The starting design is a nanobody, modelled against a DUF4325 domain-containing protein from Rhodobacterales. Every statement about binding is deduced from computed structures, and neither structures nor outcomes come from measurement.

Target sequence: MLTIDLSKLTRHKVTMLTGHPRGLEARTMYALDAIDGADETAVIVAPVELDTITPSFVQGFLAASLRHLGEENLRRKYDVSHLPSFLQEDFETGLQRLLLHLRAKNKVVH

Starting nanobody: QVQLQESGGGLVEAGGSLRLSCLGSGLTSSLEIAGWFRQAPGKEREFVASIRFIGGSTNYADSVKGRFTISRDNAKNTVYLQMSSLKPEDTAVYYCAGIGDRAPAVWGQGTQVTVSS

A model of the two together, with the target as the first chain:
Amino acid sequence: MLTIDLSKLTRHKVTMLTGHPRGLEARTMYALDAIDGADETAVIVAPVELDTITPSFVQGFLAASLRHLGEENLRRKYDVSHLPSFLQEDFETGLQRLLLHLRAKNKVVH
Amino acid sequence: QVQLQESGGGLVEAGGSLRLSCLGSGLTSSLEIAGWFRQAPGKEREFVASIRFIGGSTNYADSVKGRFTISRDNAKNTVYLQMSSLKPEDTAVYYCAGIGDRAPAVWGQGTQVTVSS
């Protein structure tokens, strides 16, 4: 079990994680593609100053994991249950937005 | 504190082979997963292969399965990528990454691999 400590992103200077490019940078910073392929789980923890994680950040951070693992395995691999409830809700909102995008693409493609 | 240094890159003809090395120094016992990534000019860095230190399980990108093998030598603190049946599309800077608990991944400086047709 690994811990992903978001304080390495915020550096105790920012209160919000936002933007698809920032989410992609975070994905590279923690090498999530290597974690997704490993027999390993990850607990996400946050510093006290972080008050918001936007859907665009979640998309950059986890869209590739959703495509590789699917919803069930993504939820089993990335444990957000130790986050404050408002950040758990932010992650859930972002994940639901990702799932809607996948459903819309599937309807168009047949 | 962990440092990674890649070596073994170079120019090779299509169909050829290369072996990349990733030498770890410092607190390498803090790492749990090692990986290889690559980045071609104008493209995003992409995953190639990973190995979990405990148990030794491996994973590969579909584009390299059957051609590349990741392995590791604990006594030398070194992770290898054996590349075979190389194609021009394998041309990239190859990076190794070390993944440990509570910290960002550690990345090496990269080594250039060029596959000529």

Residues are numbered sequentially along each chain, without an antibody numbering scheme. The binder's CDR3 runs from a target strand (Leu2, Thr3) to a helical surface around Met29 and Tyr30. Framework residues Phe37, Phe47 and Trp107 cover the target's Thr28, Ala31, Asp33 and Ala34, while CDR1 and CDR2 reach the loop from Ala38 to Glu40.

Each step changes the incumbent, the best design so far, which is initially the starting nanobody.

What does R52K do in CDR2?

Prediction: The modelled interface is about as good as before, so the incumbent stays. Like arginine, lysine forms a salt bridge with the target's Glu40 and a hydrogen bond to the backbone of Asp39. Either long, positive side chain seems to suit this acidic loop.

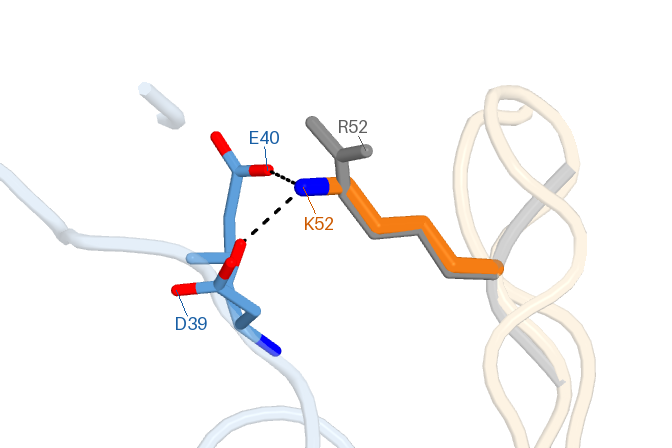
R52K beside the target's Asp39 and Glu40, with the old side chain gray, the new one orange and target residues blue. In every panel, a dashed line is a polar contact in that particular model; the text follows the consensus of the predictions, so the two can differ.

How does A103E in CDR3 fare?

Prediction: Predicted affinity increases, and this becomes the incumbent. Alanine only grazes the target's Tyr30, whereas glutamate reaches Lys8 and forms a salt bridge. That charge pairing probably supplies the gain.

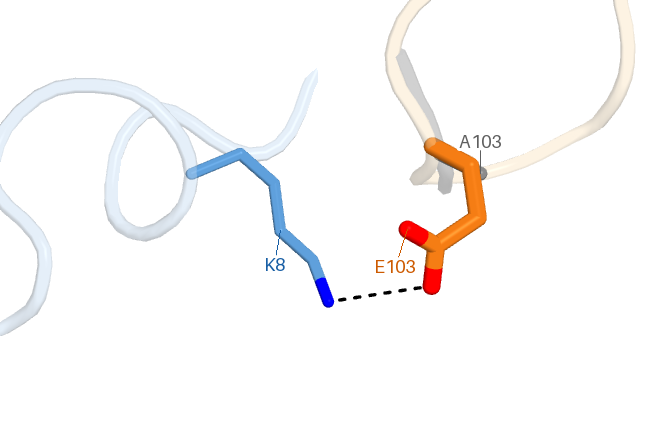
A103E with the target's Lys8.

What follows from I33L in CDR1 together with P104S and A105L in CDR3?

Prediction: The modelled interface deteriorates sharply, and the variant finds no reliable placement. In the incumbent, Ile33 meets the target's Ala38 and Glu40, Pro104 rests against Lys8 and Met29, and Ala105 lies against Tyr30 with its backbone hydrogen-bonded to Met29. This step cannot separate the changes' effects.

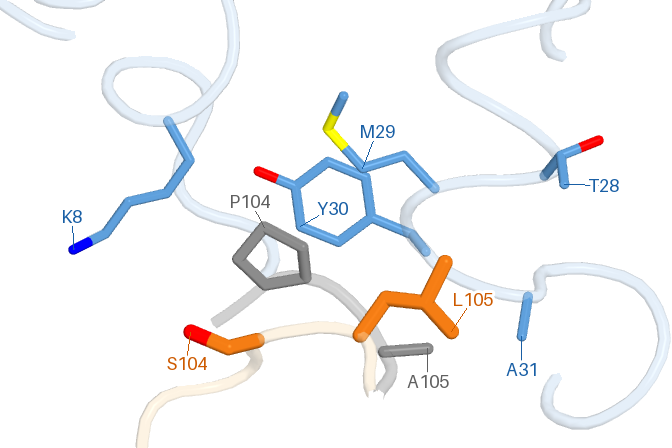
A105L and P104S, overlaid on the earlier pose, with the target's Lys8 and Thr28 to Ala31.

What happens with E103V?

Prediction: Predicted affinity decreases, so Glu103 stays. Valine gives up the salt bridge to the target's Lys8 and merely brushes Tyr30, as alanine did. This supports charge as the useful property here.

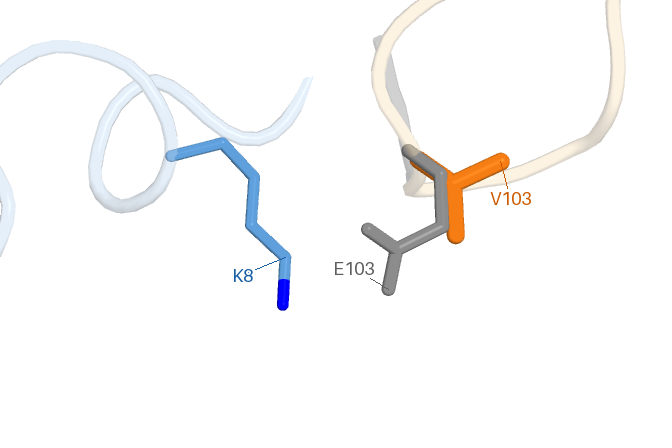
E103V with the target's Lys8.

What about I54S in CDR2 with I99V in CDR3?

Prediction: Predicted affinity holds roughly level, and neither change is kept. Position 54 has no lasting target contact in either form. The shorter Val99 retains the target's Ile35 but loses Ala31, while the binder's Arg52 adds contact with Asp39.

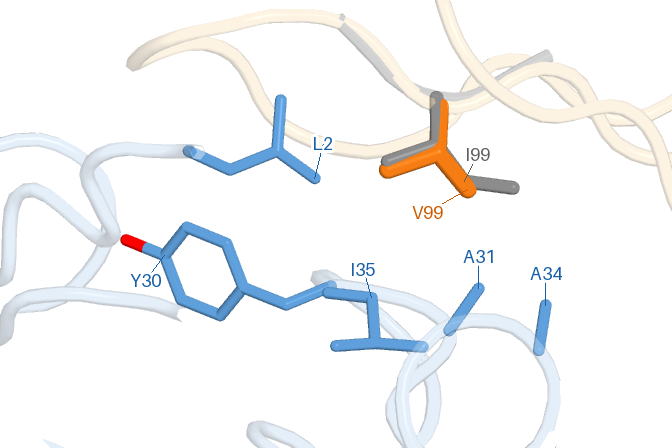
I99V with the target's Leu2, Tyr30, Ala31, Ala34 and Ile35.

How does R52K behave alongside D101P in CDR3?

Prediction: A large decrease in predicted affinity rules out the pair. Lys52 keeps arginine's polar bonds and adds contact with the target's Ala38 and Glu40. Asp101 had hydrogen-bonded to the side chain and backbone of the target's Thr3; proline makes only a link between backbones. The binder's Arg102 loses its backbone bond to Thr3, Glu32 leaves Leu2 and Ile33 leaves Glu40, though Pro104 gains Tyr30. Since R52K alone is neutral, suspicion falls on proline in this setting, or on the combination.

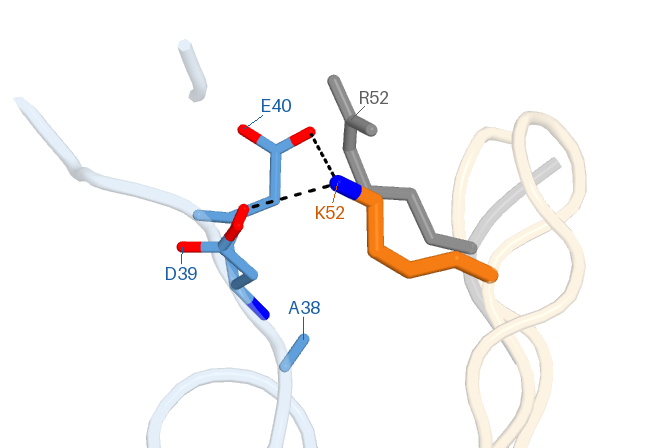
R52K with the target's Ala38, Asp39 and Glu40.

What comes of combining S50V in CDR2 with R102I and E103P?

Prediction: The modelled interface deteriorates badly. Val50 extends serine's contact with the target's Ala34 to Gly37 and Ala38. However, Ile102 abandons arginine's hold on Thr3 and its salt bridge with Asp5, and Pro103 trades the Lys8 bridge for contact with Tyr30. The binder's Asp101 also loses its bonds to Thr3, while Ile99 gains Leu2. The added nonpolar contact apparently cannot replace these polar links.

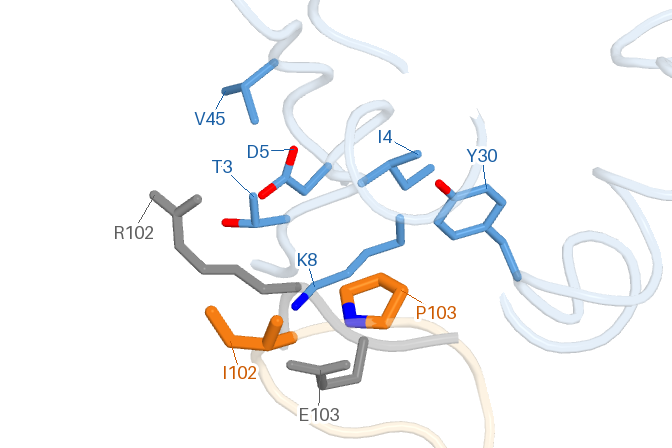
E103P and R102I with the target's Thr3, Ile4, Asp5, Lys8, Tyr30 and Val45.

What does R52K do alone, now that Glu103 is present?

Prediction: There is little change in predicted affinity, and Arg52 stays. Lysine again preserves the bonds to the target's Asp39 and Glu40, although the binder's Ile33 slips off Ala38.

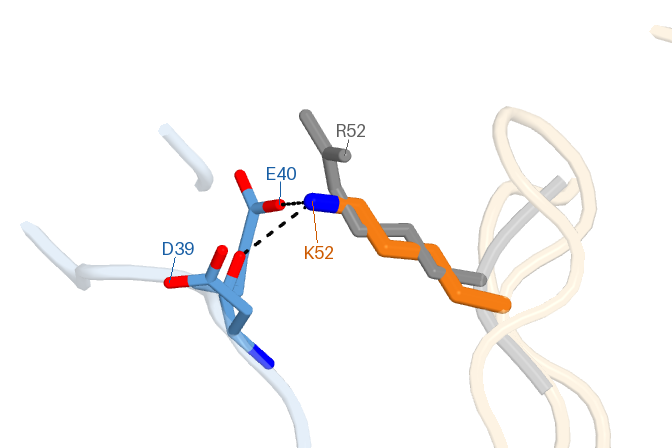
R52K with the target's Asp39 and Glu40.

And R52H?

Prediction: The modelled interface neither improves nor deteriorates appreciably, leaving the incumbent in place. Histidine, shorter and usually uncharged, replaces arginine's links to the target's Asp39 and Glu40 with a hydrogen bond to Glu40. A polar partner may therefore suffice without a full charge.

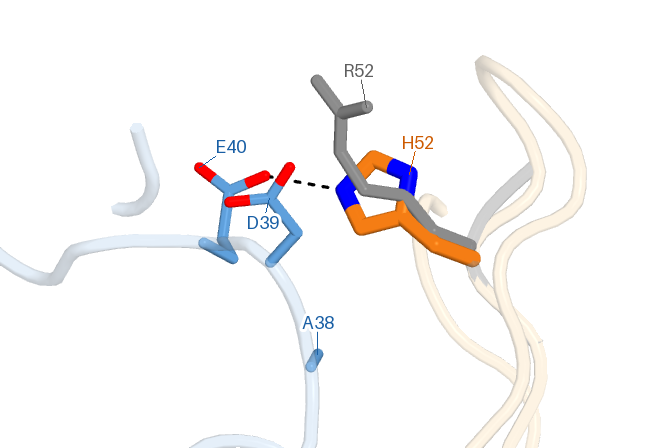
R52H with the target's Ala38, Asp39 and Glu40.

What is the effect of A105L by itself?

Prediction: Predicted affinity decreases steeply, with no dependable binding pose. Ala105 sits against the target's Tyr30 while bonding to the Met29 backbone, which probably leaves too little room for leucine. This change could alone account for the earlier result with I33L and P104S.

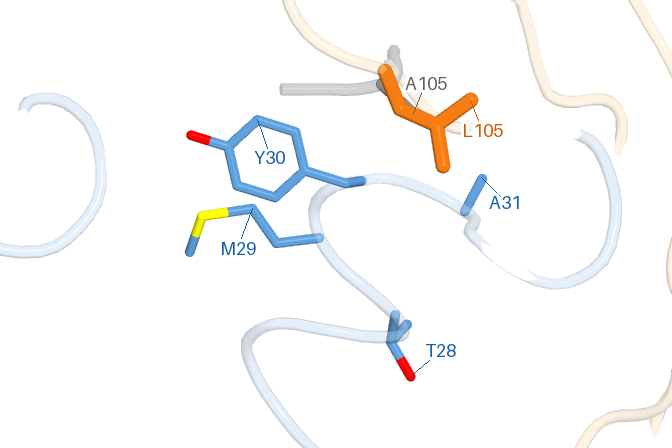
A105L, overlaid on the earlier pose, with the target's Thr28 to Ala31.

Where does D101S lead?

Prediction: The modelled interface deteriorates greatly. Serine only skims the target's Leu2 and Thr3, losing aspartate's hydrogen bonds, and the neighbouring Arg102 also lets go of Thr3. The likely cost is that CDR3 comes loose from the target strand.

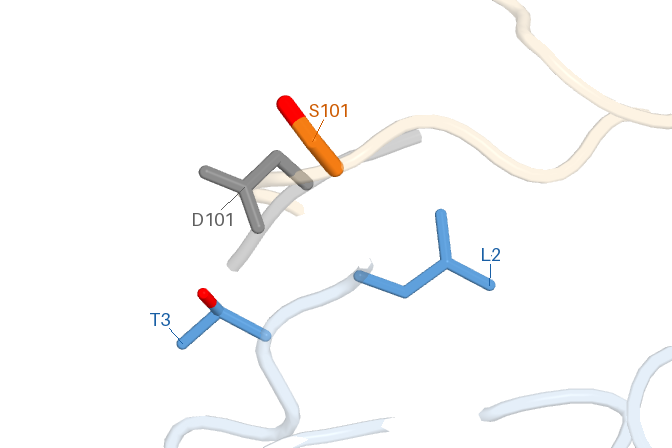
D101S with the target's Leu2 and Thr3.

What happens when I99V is paired with G100L?

Prediction: The modelled interface improves, and both changes enter the incumbent. Val99 again keeps the target's Ile35 and drops Ala31. Leu100, like glycine, scarcely reaches Leu2. The binder's Asp101 gains contact with Leu2 but loses its bond to the Thr3 side chain. These contacts do not clearly explain the gain; replacing flexible glycine may steady the loop, but G100L is not tested alone.

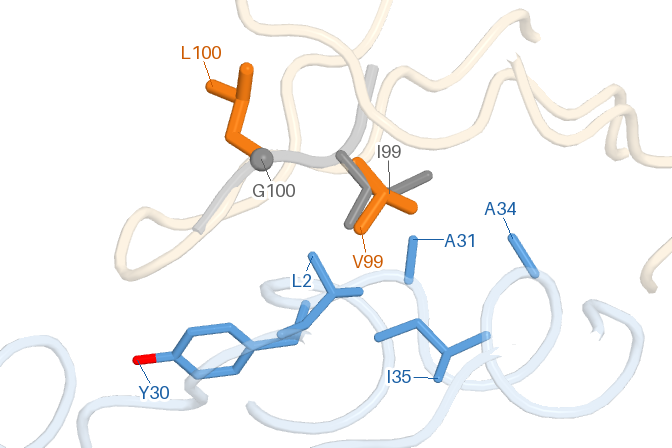
I99V and G100L with the target's Leu2, Tyr30, Ala31, Ala34 and Ile35.

How do A34V in CDR1, I54S and D101P fare together?

Prediction: Predicted affinity increases, and all are carried forward. Binder positions 34 and 54 make no sustained target contact before or after. Pro101 exchanges aspartate's contacts with the target's Leu2 and Thr3 for a main-chain hydrogen bond with Thr3, while Arg102 loses its own. The binder's Val99 gains Leu2, and Pro104 gains Tyr30.

D101P accompanied a large loss earlier, so its effect may depend on its surroundings, which now include Val99 and Leu100. No single change can take the credit.

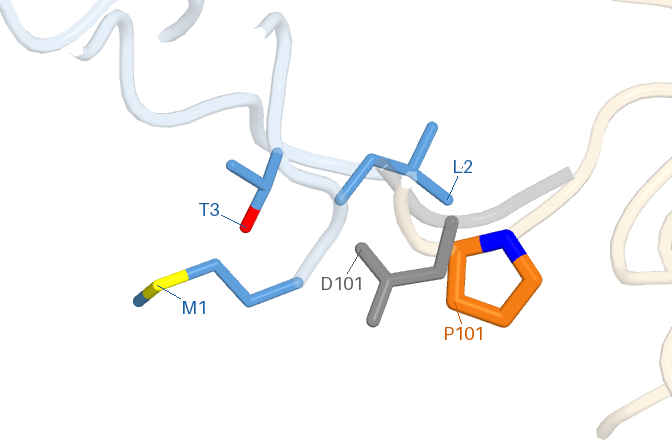
D101P with the target's Met1, Leu2 and Thr3.

What results from R52I with V99R?

Prediction: The modelled interface deteriorates severely, and no trustworthy pose emerges. Isoleucine cannot make Arg52's polar bonds to the target's Asp39 and Glu40. Arginine brings bulk and charge to where Val99 meets the target's nonpolar Leu2 and Ile35. Either mismatch could be responsible.

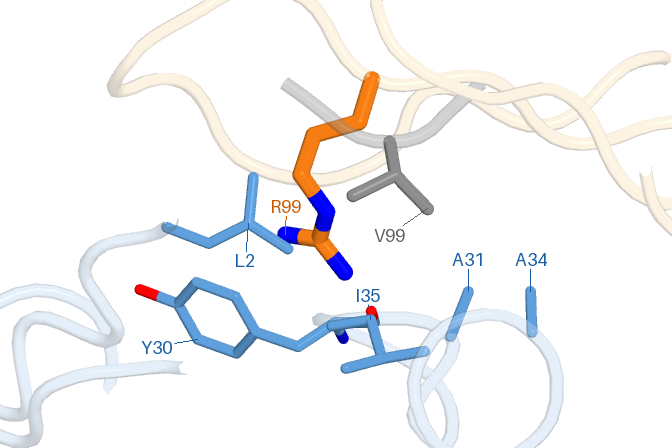
V99R, overlaid on the earlier pose, with the target's Leu2, Tyr30, Ala31, Ala34 and Ile35.

What does P104N do?

Prediction: Predicted affinity decreases substantially, so proline stays. Asparagine still meets the target's Lys8 and Met29 but loses Tyr30. That seems a small loss for such an effect, suggesting that proline's rigid, nonpolar ring also helps shape CDR3.

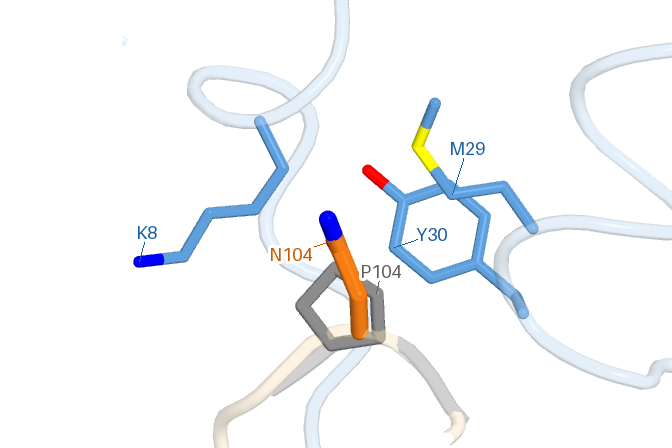
P104N with the target's Lys8, Met29 and Tyr30.

How does the design respond to S50Y?

Prediction: The decrease in predicted affinity is large. Serine hardly reaches the target's Ala34, whereas tyrosine lies against Ala34, Gly37 and Ala38 and hydrogen-bonds to the backbone of the latter two. Yet the binder's Phe37 and Phe47 lose Ala34, and Asn59 loses Gly37. The ring probably wedges its neighbours away from the helix.

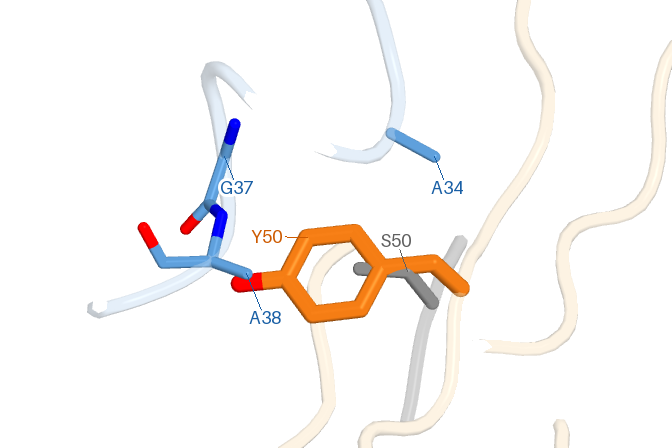
S50Y with the target's Ala34, Gly37 and Ala38.

What about N59Y in CDR2?

Prediction: The modelled interface is essentially unchanged, and Asn59 is retained. Both residues rest against the target's Gly37, so the ring seems to be accommodated without finding another partner.

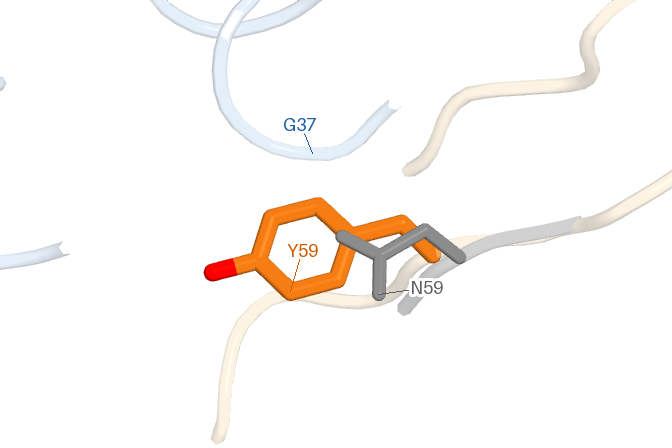
N59Y with the target's Gly37.

What is the effect of A105W?

Prediction: Predicted affinity decreases drastically, and the variant cannot be placed reliably. As with leucine, the likely problem is bulk where alanine fits closely against the target's Met29 and Tyr30.

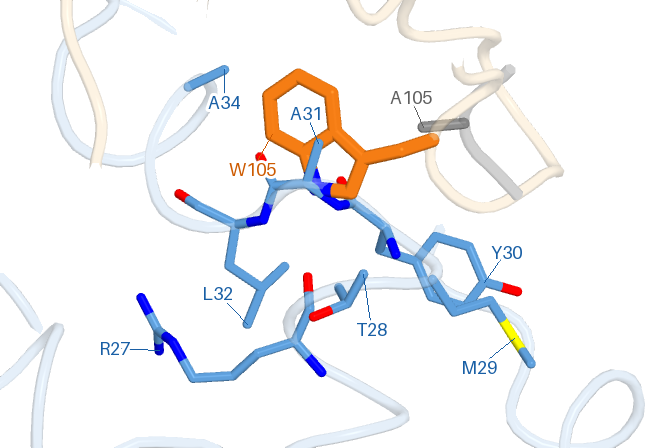
A105W, overlaid on the earlier pose, with the target's Arg27 to Leu32 and Ala34.

The best design overall carries A34V, I54S, I99V, G100L, D101P and A103E. Its interface is confidently modelled, and its predicted affinity is far higher than at the start.

Final nanobody: QVQLQESGGGLVEAGGSLRLSCLGSGLTSSLEIVGWFRQAPGKEREFVASIRFSGGSTNYADSVKGRFTISRDNAKNTVYLQMSSLKPEDTAVYYCAGVLPREPAVWGQGTQVTVSS

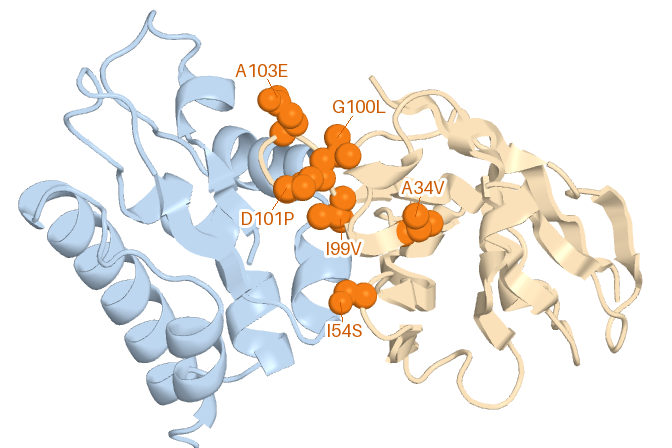
The final complex, with the target pale blue, the binder pale orange and side chains that differ from the start as orange spheres.

For this target, the predictions favor a closely fitting CDR3: glutamate at 103 to pair with the target's Lys8, proline at 104, and a small alanine at 105 against Met29 and Tyr30. They favor a modest nonpolar residue at 99, near the target's Leu2 and Ile35, and a hydrogen bond from 101 to the Thr3 backbone. Aspartate provides that bond, as does proline, which fares well only in the design that also has Val34, Ser54, Val99 and Leu100.

Outside CDR3, the favored designs keep serine at 50 and a polar partner for the target's Glu40 at 52, whether arginine, lysine or histidine. The binder's Phe37, Phe47 and Trp107 stay against the helical face, although they are never varied.

The predictions argue against bulk at 105, tyrosine at 50, asparagine at 104, serine at 101 and removing the charge at 103. New contacts appear to be worth little when they displace existing ones.